Researcher: The target is a DUF1492 domain-containing protein from Eubacteriales, and the binder is a nanobody. Here are the starting sequences.

Target: MADLSPAEILLDSLVPAQRLIKRLQDILKAPVPYVGIDLSQPTKAKIAAFQDNIQSRIDELTAQREKIVGLVKLIPDTTARTVIELRYGLTGSGCQKVPWLDMEELMNYGRHSIFRYHRKGVDQLNQILENGS

Starting binder: QVQLQESGGGLVQPGGSLRLSCAASGSLGSFVSMGWYRQTPGNQRELVATIILLDVKKYADSLKGRFTISRENAENTVYLQMNSLKPEDTAIYYCKYQSLDSRNILSVYWGQGTQVTVSS

Predicted starting complex, target first:
Amino acid sequence: MADLSPAEILLDSLVPAQRLIKRLQDILKAPVPYVGIDLSQPTKAKIAAFQDNIQSRIDELTAQREKIVGLVKLIPDTTARTVIELRYGLTGSGCQKVPWLDMEELMNYGRHSIFRYHRKGVDQLNQILENGS
Amino acid sequence: QVQLQESGGGLVQPGGSLRLSCAASGSLGSFVSMGWYRQTPGNQRELVATIILLDVKKYADSLKGRFTISRENAENTVYLQMNSLKPEDTAIYYCKYQSLDSRNILSVYWGQGTQVTVSS
Repeated sequence: MADLSPAEILLDSLVPAQRLIKRLQDILKAPVPYVGIDLSQPTKAKIAAFQDNIQSRIDELTAQREKIVGLVKLIPDTTARTVIELRYGLTGSGCQKVPWLDMEELMNYGRHSIFRYHRKGVDQLNQILENGS
Repeated sequence: QVQLQESGGGLVQPGGSLRLSCAASGSLGSFVSMGWYRQTPGNQRELVATIILLDVKKYADSLKGRFTISRENAENTVYLQMNSLKPEDTAIYYCKYQSLDSRNILSVYWGQGTQVTVSS
């Protein structure tokens, strides 16, 4: 497997992070589970601490994901930026990549053009990460 | 505004080691990357090592295995461990900090530089 560039690593983190955020949110919505192994007196405090830890994890993942999304918005080529945003689910729930075949239909582009603009978007994002302004 | 405090430079013999540090303070914004560049007279600054979001690390290809970058997240400080130093590593080493604000404006900050001299 070829080594991933920094931009590719950041982009590849977007969907898994959003899936984890959703799973953690679902945990907070579920009824509080009985902790049957240990009936310690501060069970309410332990449950509250657990829920606070889950919320803190959600906040960290959300903030990190939002930073990467903000960098994607700085990609100069509008078509390349759009391909990146669609591919990594930023126009929808964020929990799935848009399959390459679906991208051809959505953008009315051939496979060569989709892959070319995706590469261009990755290259431009790498330049932002290395050069800044 | 962000202020960068570099330390750890100096004179060292070939084969020696140095550890540079850079601490960021002020209105830090949202972290994007932090790292080290170096410059010799008459040349452009070149990448040495940087840490990017998700603890992604990038090194100049020529420095593989000799230099290690690390970050203390709670302290907003990066370190550059430089081992097996050679005379060609002599340069001014600059810390760079990159942040993104809520309007998606990317800002780049540079330290004043710390001299590293490798000489017998």

How does the starting design sit?

Modeller: Its three CDR loops meet target helices and the tail at the target's C-terminus. In CDR2, I52, L53, L54 and V56 form a greasy patch over the target's P6, I9 and L10, with L53 also touching K67 and L54 touching Q64. K58 rests on P6. In CDR1, V32 meets L71. In CDR3, L100 covers G70 and L71, L106 covers L74 and G132, and V108 sits on G132. The side chains of K96 and framework Y37 hydrogen-bond to the backbone of E130, and that of Q98 to the backbone of I128. All of this, structures and binding effects alike, is computed; nothing has been measured.

Researcher: Does the F31Y + L53Y + V108K variant enhance binding of the binder to the target?

Modeller: No, it is predicted to reduce binding. In the working design, F31 only grazes the target's K67, L53 covers L10 and K67, and V108 sits on G132. The variant's own contacts can't be modelled reliably. One inference is that tyrosine's polar hydroxyl suits the greasy L10 less well than leucine does. The three mutations aren't separated, and none is kept.

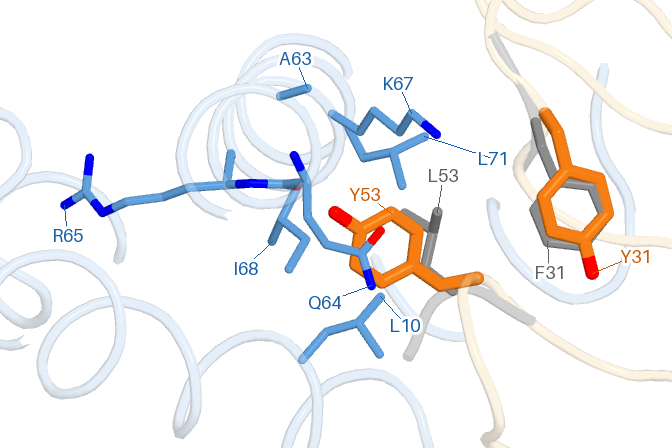
F31Y and L53Y overlaid on the earlier pose, old side chains gray, new ones orange, and target residues including L10, K67 and I68 blue. In every panel, a dashed line is a polar contact in that particular model; the description keeps to bonds found in a majority of the models.

Researcher: So if I introduce I52L + V108A, does binding go down?

Modeller: No, predicted binding holds about steady. L52 touches the target's L10 instead of P6 and L129, while A108 stays on G132. Around them, L53 trades L10 for I68, L54 gains a backbone hydrogen bond to Q64, and K58 gains one to the backbone of L4. V32 loses L71 and Y37 loses E130. Gains and losses may roughly cancel. The working design stays unchanged.

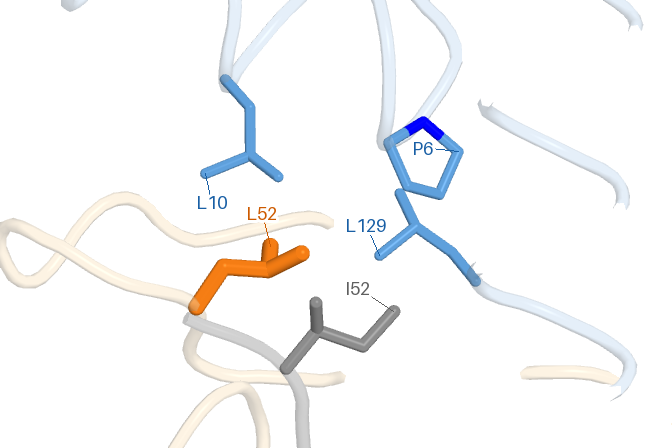
I52L beside the target's P6, L10 and L129.

Researcher: Take L53I + K96I + L106S. If those were the only differences from the working design, would binding remain the same?

Modeller: No, it would be expected to decrease. L53 covers the target's L10 and K67, K96 hydrogen-bonds to the backbone of E130, and L106 covers L74 and G132. No dependable new contacts are predicted for the replacements. Isoleucine's side chain cannot hydrogen-bond, so losing K96 probably costs something, though the shares of the three are unknown. All three are dropped.

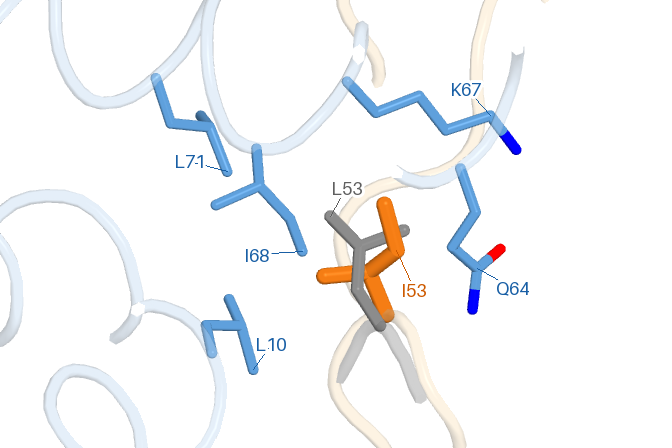
L53I overlaid on the earlier pose, near the target's L10, K67 and I68.

Researcher: True or false: the L53R + K58A + L100N variant binds the target less tightly than the working design does.

Modeller: True, it is predicted to bind far less tightly. The mutations replace L53 on the target's L10 and K67, K58 on P6, and L100 on G70 and L71. The variant's pose is too uncertain to read. R53 would bring a positive charge close to K67, also positive, so repulsion is a likely contributor. The working design carries on without them.

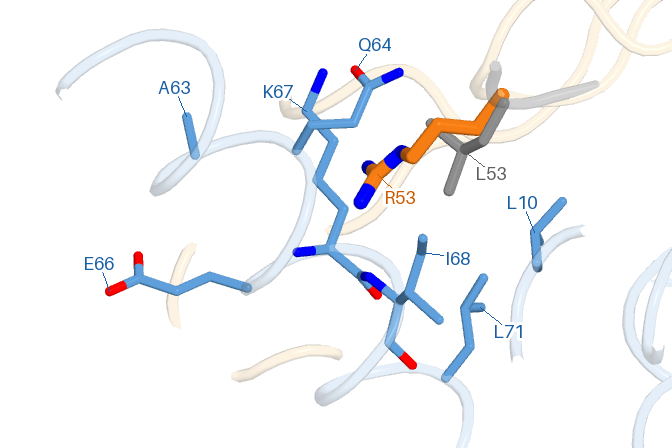
L53R overlaid on the earlier pose, near the target's K67, L10 and I68.

Researcher: Does the L100G + L106M variant enhance binding?

Modeller: No, it is predicted to reduce it greatly. Both sites are in CDR3: L100 lies against the target's G70 and L71, L106 against L74 and G132. What replaces those contacts is unclear. Glycine has no side chain to cover L71, whereas methionine is still greasy, so L100G is the likelier culprit, though not a proven one. Neither is kept.

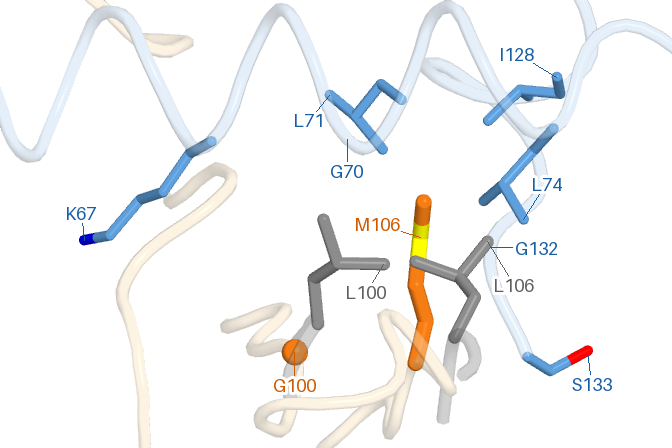
L100G and L106M near the target's G70, L71, L74 and G132.

Researcher: So if I introduce S30Y + V32I in CDR1, does binding go down?

Modeller: Yes, it drops sharply in the predictions. S30 just brushes the target's K67, and V32 rests on L71. The variant's contacts aren't resolved with any confidence. V32I is a small, greasy-for-greasy change, while tyrosine is far bulkier than serine, so crowding at position 30 is a reasonable guess. The working design is unchanged.

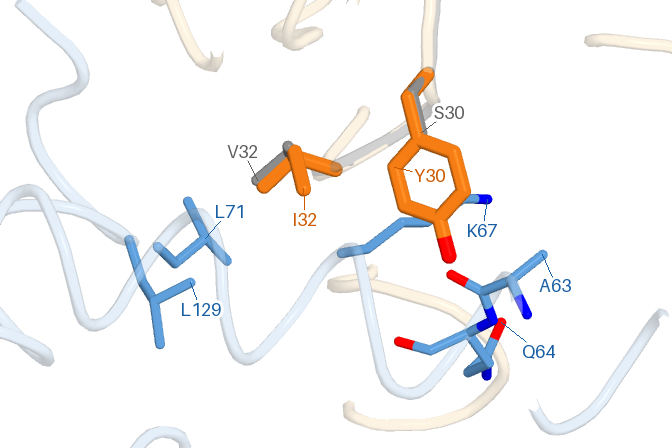
S30Y and V32I overlaid on the earlier pose, near the target's K67 and L71.

Researcher: If S30R + L100I were the only difference from the working design, would binding remain the same?

Modeller: No, a large decrease is predicted. S30 is the residue brushing K67, and L100 the one covering G70 and L71. The new side chains have no trustworthy placement. Arginine would set a positive charge near the target's positive K67, which may repel it. Isoleucine is as greasy as leucine but differently shaped, and its share can't be isolated. Both are set aside.

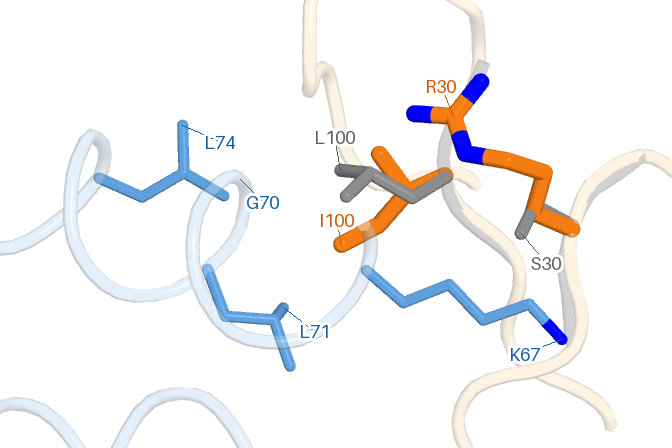
S30R and L100I overlaid on the earlier pose, near the target's K67, G70 and L71.

Researcher: True or false: the I52L + V56I variant binds less tightly than the working design does.

Modeller: False; it is predicted to bind more tightly. L52 now reaches the target's P6, I9 and L10, where I52 met P6 and L129. I56 keeps I9 but gives up P6. Nearby, F31 and L54 gain backbone hydrogen bonds to K67 and Q64, and L53 moves from L10 to I68, while V32 loses L71 and Y37 loses E130. Fuller greasy cover around I9 is a plausible reason, with credit shared. Both mutations join the working design.

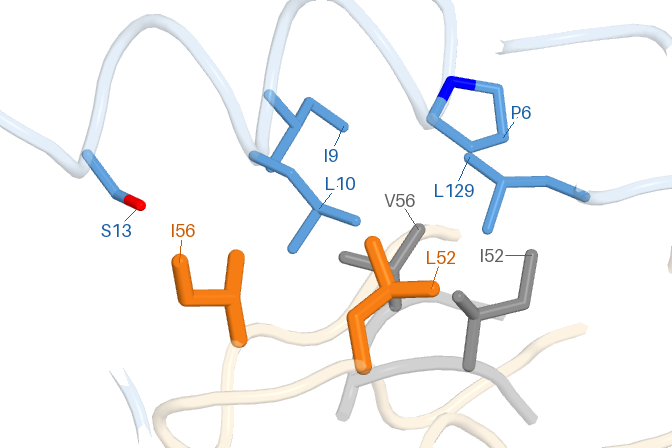
I52L and V56I near the target's P6, I9 and L10.

Researcher: Does K57L + I105T, made on that updated design, enhance binding?

Modeller: No, predicted binding is essentially unaltered. Position 57 in CDR2 has no steady target contact with either residue, and position 105 in CDR3 only skims the target's S133 before and after. With so little touching the target, a small effect makes sense. Neither mutation is carried forward.

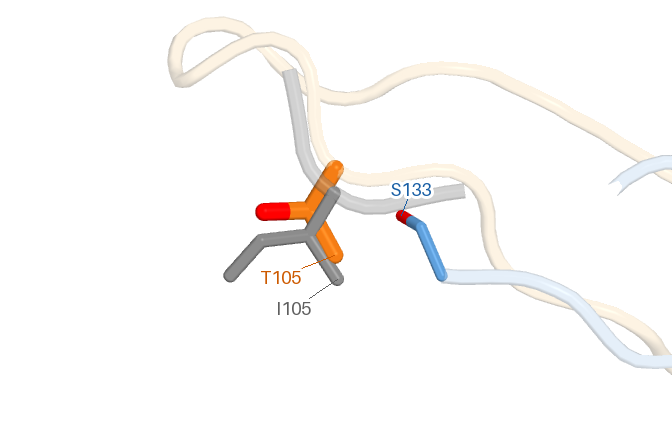
I105T beside the target's S133.

Researcher: So if I introduce F31Q + L53Q + Q98L, does binding go down?

Modeller: Yes, by a large margin in the predictions. F31 holds K67 through its backbone, L53 covers K67 and I68, and Q98 both touches L129 and hydrogen-bonds to its backbone. How the variant would sit is uncertain. Polar glutamine is a poorer match than leucine for the target's greasy I68, which may contribute, but the mutations aren't separated. The working design stands.

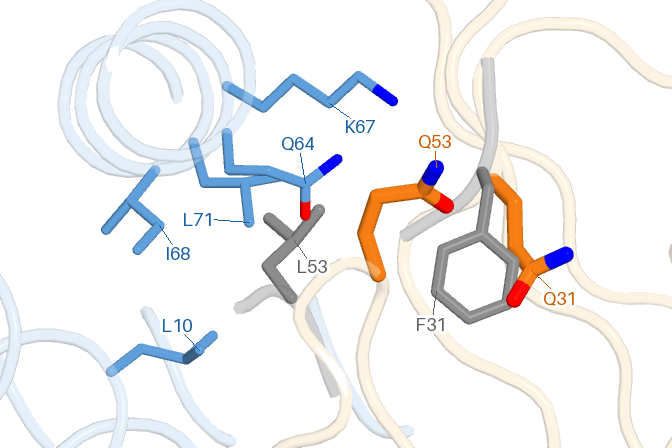
F31Q and L53Q overlaid on the earlier pose, near the target's K67 and I68.

Researcher: If F31V + K58E were the only difference, would binding remain the same?

Modeller: No, it would be expected to fall steeply. K58 now forms a salt bridge with the target's D3, hydrogen-bonds to the backbone of L4 and touches I9. F31 offers its backbone hydrogen bond to K67. The variant can't be placed reliably, but glutamate would put a negative charge near negative D3, so K58E is the natural suspect. Neither is kept.

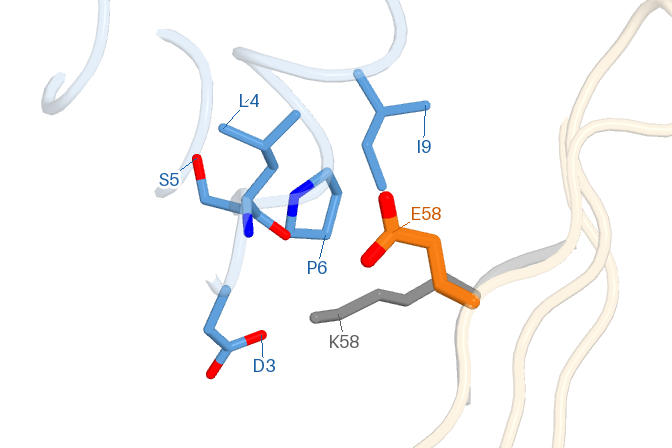
K58E overlaid on the earlier pose, near the target's D3, L4 and I9.

Researcher: True or false: the K96Y + I105H variant binds less tightly than the working design does.

Modeller: True, and the predicted loss is large. K96 hydrogen-bonds to the backbone of the target's L129 and E130, while I105 only skims S133. No replacement contacts can be trusted. Tyrosine can hydrogen-bond but lacks lysine's positive charge, which probably helps beside acidic E130. Both mutations are dropped.

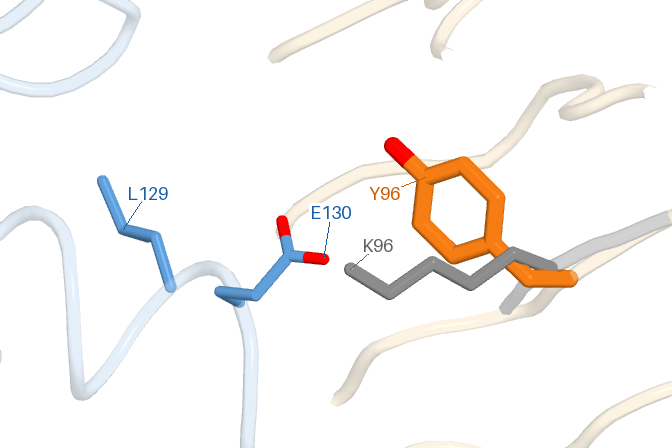
K96Y overlaid on the earlier pose, near the target's L129 and E130.

Researcher: Does the K96I + Q98L + L100Y variant enhance binding?

Modeller: No, it is predicted to weaken binding greatly. It alters K96 on L129 and E130, Q98 on L129, and L100 on L71, all in CDR3. The resulting arrangement is unclear. Isoleucine removes both the charge and the hydrogen bonds of K96, a likely part of the loss; the rest can't be divided up. The working design is unchanged.

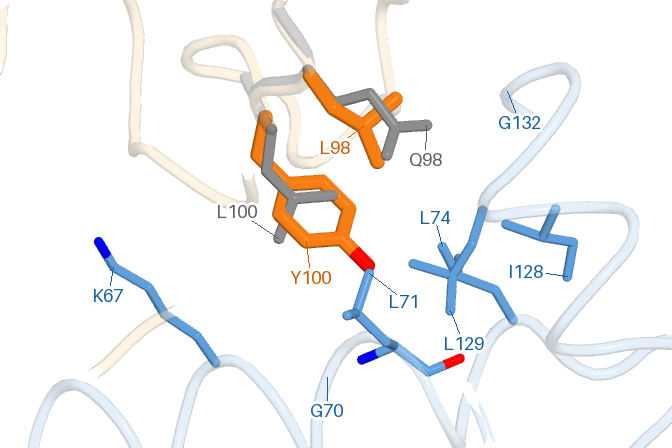
Q98L and L100Y overlaid on the earlier pose, near the target's L71 and L129.

Researcher: So if I introduce Q98L + R103S + I105T, does binding go down?

Modeller: No, it goes up in the predictions. L98 gives up the hydrogen bond to the backbone of L129 but still covers that residue. Position 103 has no steady target contact either way, and T105 skims S133 as I105 did. K58 also gains P6, and L106 gains L129. Leucine suits greasy L129, a possible reason, though the three mutations arrive together. All three are carried forward.

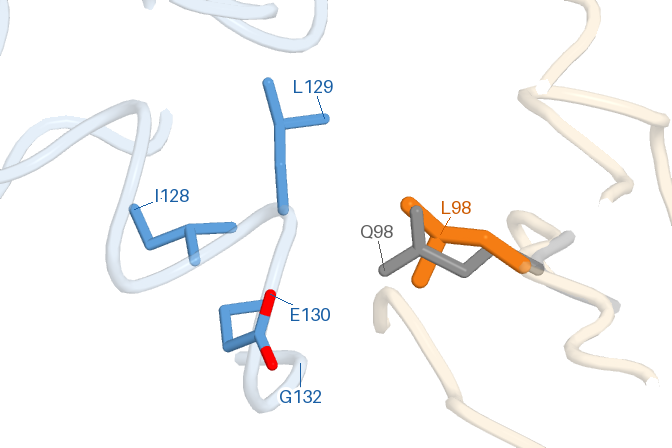
Q98L near the target's L129 and E130.

Researcher: If S33T + N104G + V108A were the only difference from this newer design, would binding remain the same?

Modeller: No, a large decrease is predicted. T33 now grazes the target's L129, G104 still grazes L74 and S133, and A108 has a weaker hold on N131 than V108 had. L106 swaps L129 for L74. Those shifts are too modest to explain so big a drop. None of the three is kept.

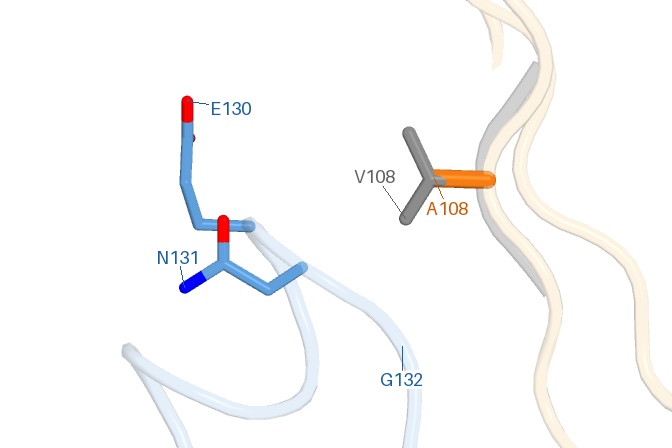
V108A near the target's E130, N131 and G132.

Researcher: True or false: the L54V + T105I + V108F variant binds less tightly than the working design does.

Modeller: True, it is predicted to bind far less tightly. L54 covers the target's Q64 and I68 and has a backbone hydrogen bond to Q64; T105 skims S133; V108 touches N131. The variant's contacts are not predicted dependably. Valine is smaller than leucine and may cover I68 less fully, but the loss can't be pinned on one mutation. The working design stays.

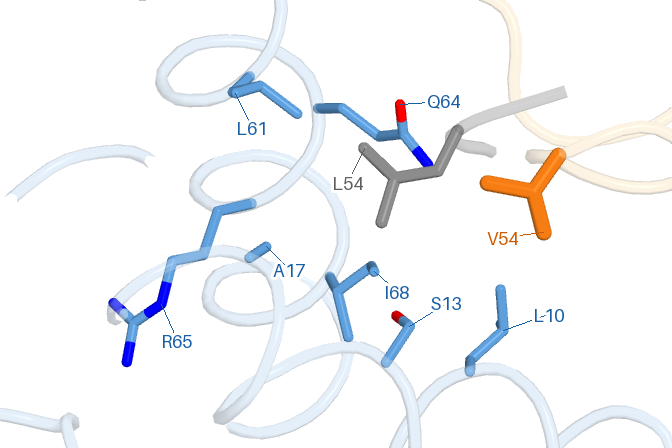
L54V near the target's Q64, I68 and L10.

Researcher: Does the G29S + I56V + S103R variant enhance binding?

Modeller: No, it is predicted to reduce binding greatly. I56V and S103R restore starting residues. V56 still touches the target's I9, R103 still finds no steady contact, and S29 gains a backbone hydrogen bond to K67. Against that, S30 loses its hydrogen bond to K67, L52 loses I9, and L106 trades L71 for L74. These changes only partly account for the size of the drop. All three are rejected.

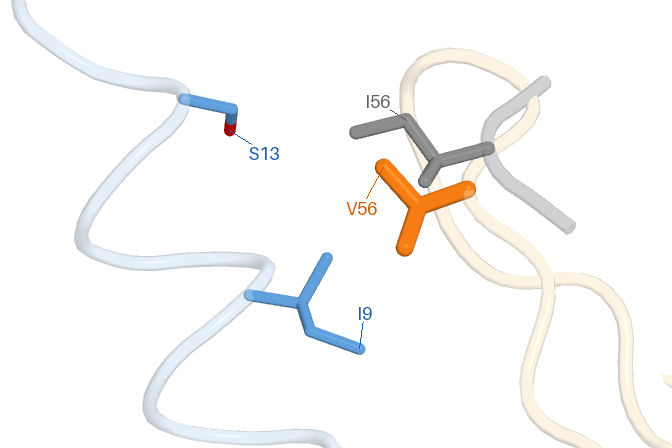
I56V near the target's I9 and S13.

Researcher: Which design comes out best, and how does it sit?

Modeller: The best is the start plus I52L + V56I + Q98L + R103S + I105T, predicted to bind far better than the start, with moderate confidence in its interface.

Best design: QVQLQESGGGLVQPGGSLRLSCAASGSLGSFVSMGWYRQTPGNQRELVATILLLDIKKYADSLKGRFTISRENAENTVYLQMNSLKPEDTAIYYCKYLSLDSSNTLSVYWGQGTQVTVSS

L52, L53, L54 and I56 cover the target's P6, I9, L10, Q64, K67 and I68. K96 pairs with E130, L98 covers L129, and L106 spans L71, I128, L129 and G132. One blemish is framework D61, whose negative charge lies close to D3.

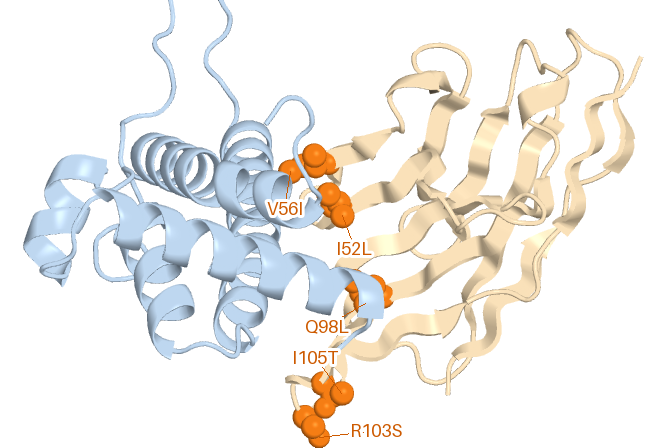
The whole final complex, target pale blue and binder pale orange, with the side chains changed from the start as orange spheres.

Researcher: So what does this target want from a binder?

Modeller: The predictions favor a greasy CDR2: leucine at 52, 53 and 54, and isoleucine at 56, against P6, I9, L10 and I68. Every replacement tried at 53 (tyrosine, isoleucine, arginine, glutamine) sits in a losing variant, though never alone. Lysine is favored at 58, near D3, and at 96, near E130; avoid negative charge at 58.

In CDR3, leucine is favored at 100 and 106. Leucine at 98 belongs to the best design but also to two losing combinations, so its value may depend on its neighbours. Valine at 108 is the safest choice: alanine is neutral in one variant and part of a large loss in another. Positions 103 and 105 touch little and seem more forgiving.

In CDR1, keep S30, F31 and V32, and avoid added positive charge or bulk near K67. Since mutations nearly always come in groups, these remain leanings, not rules.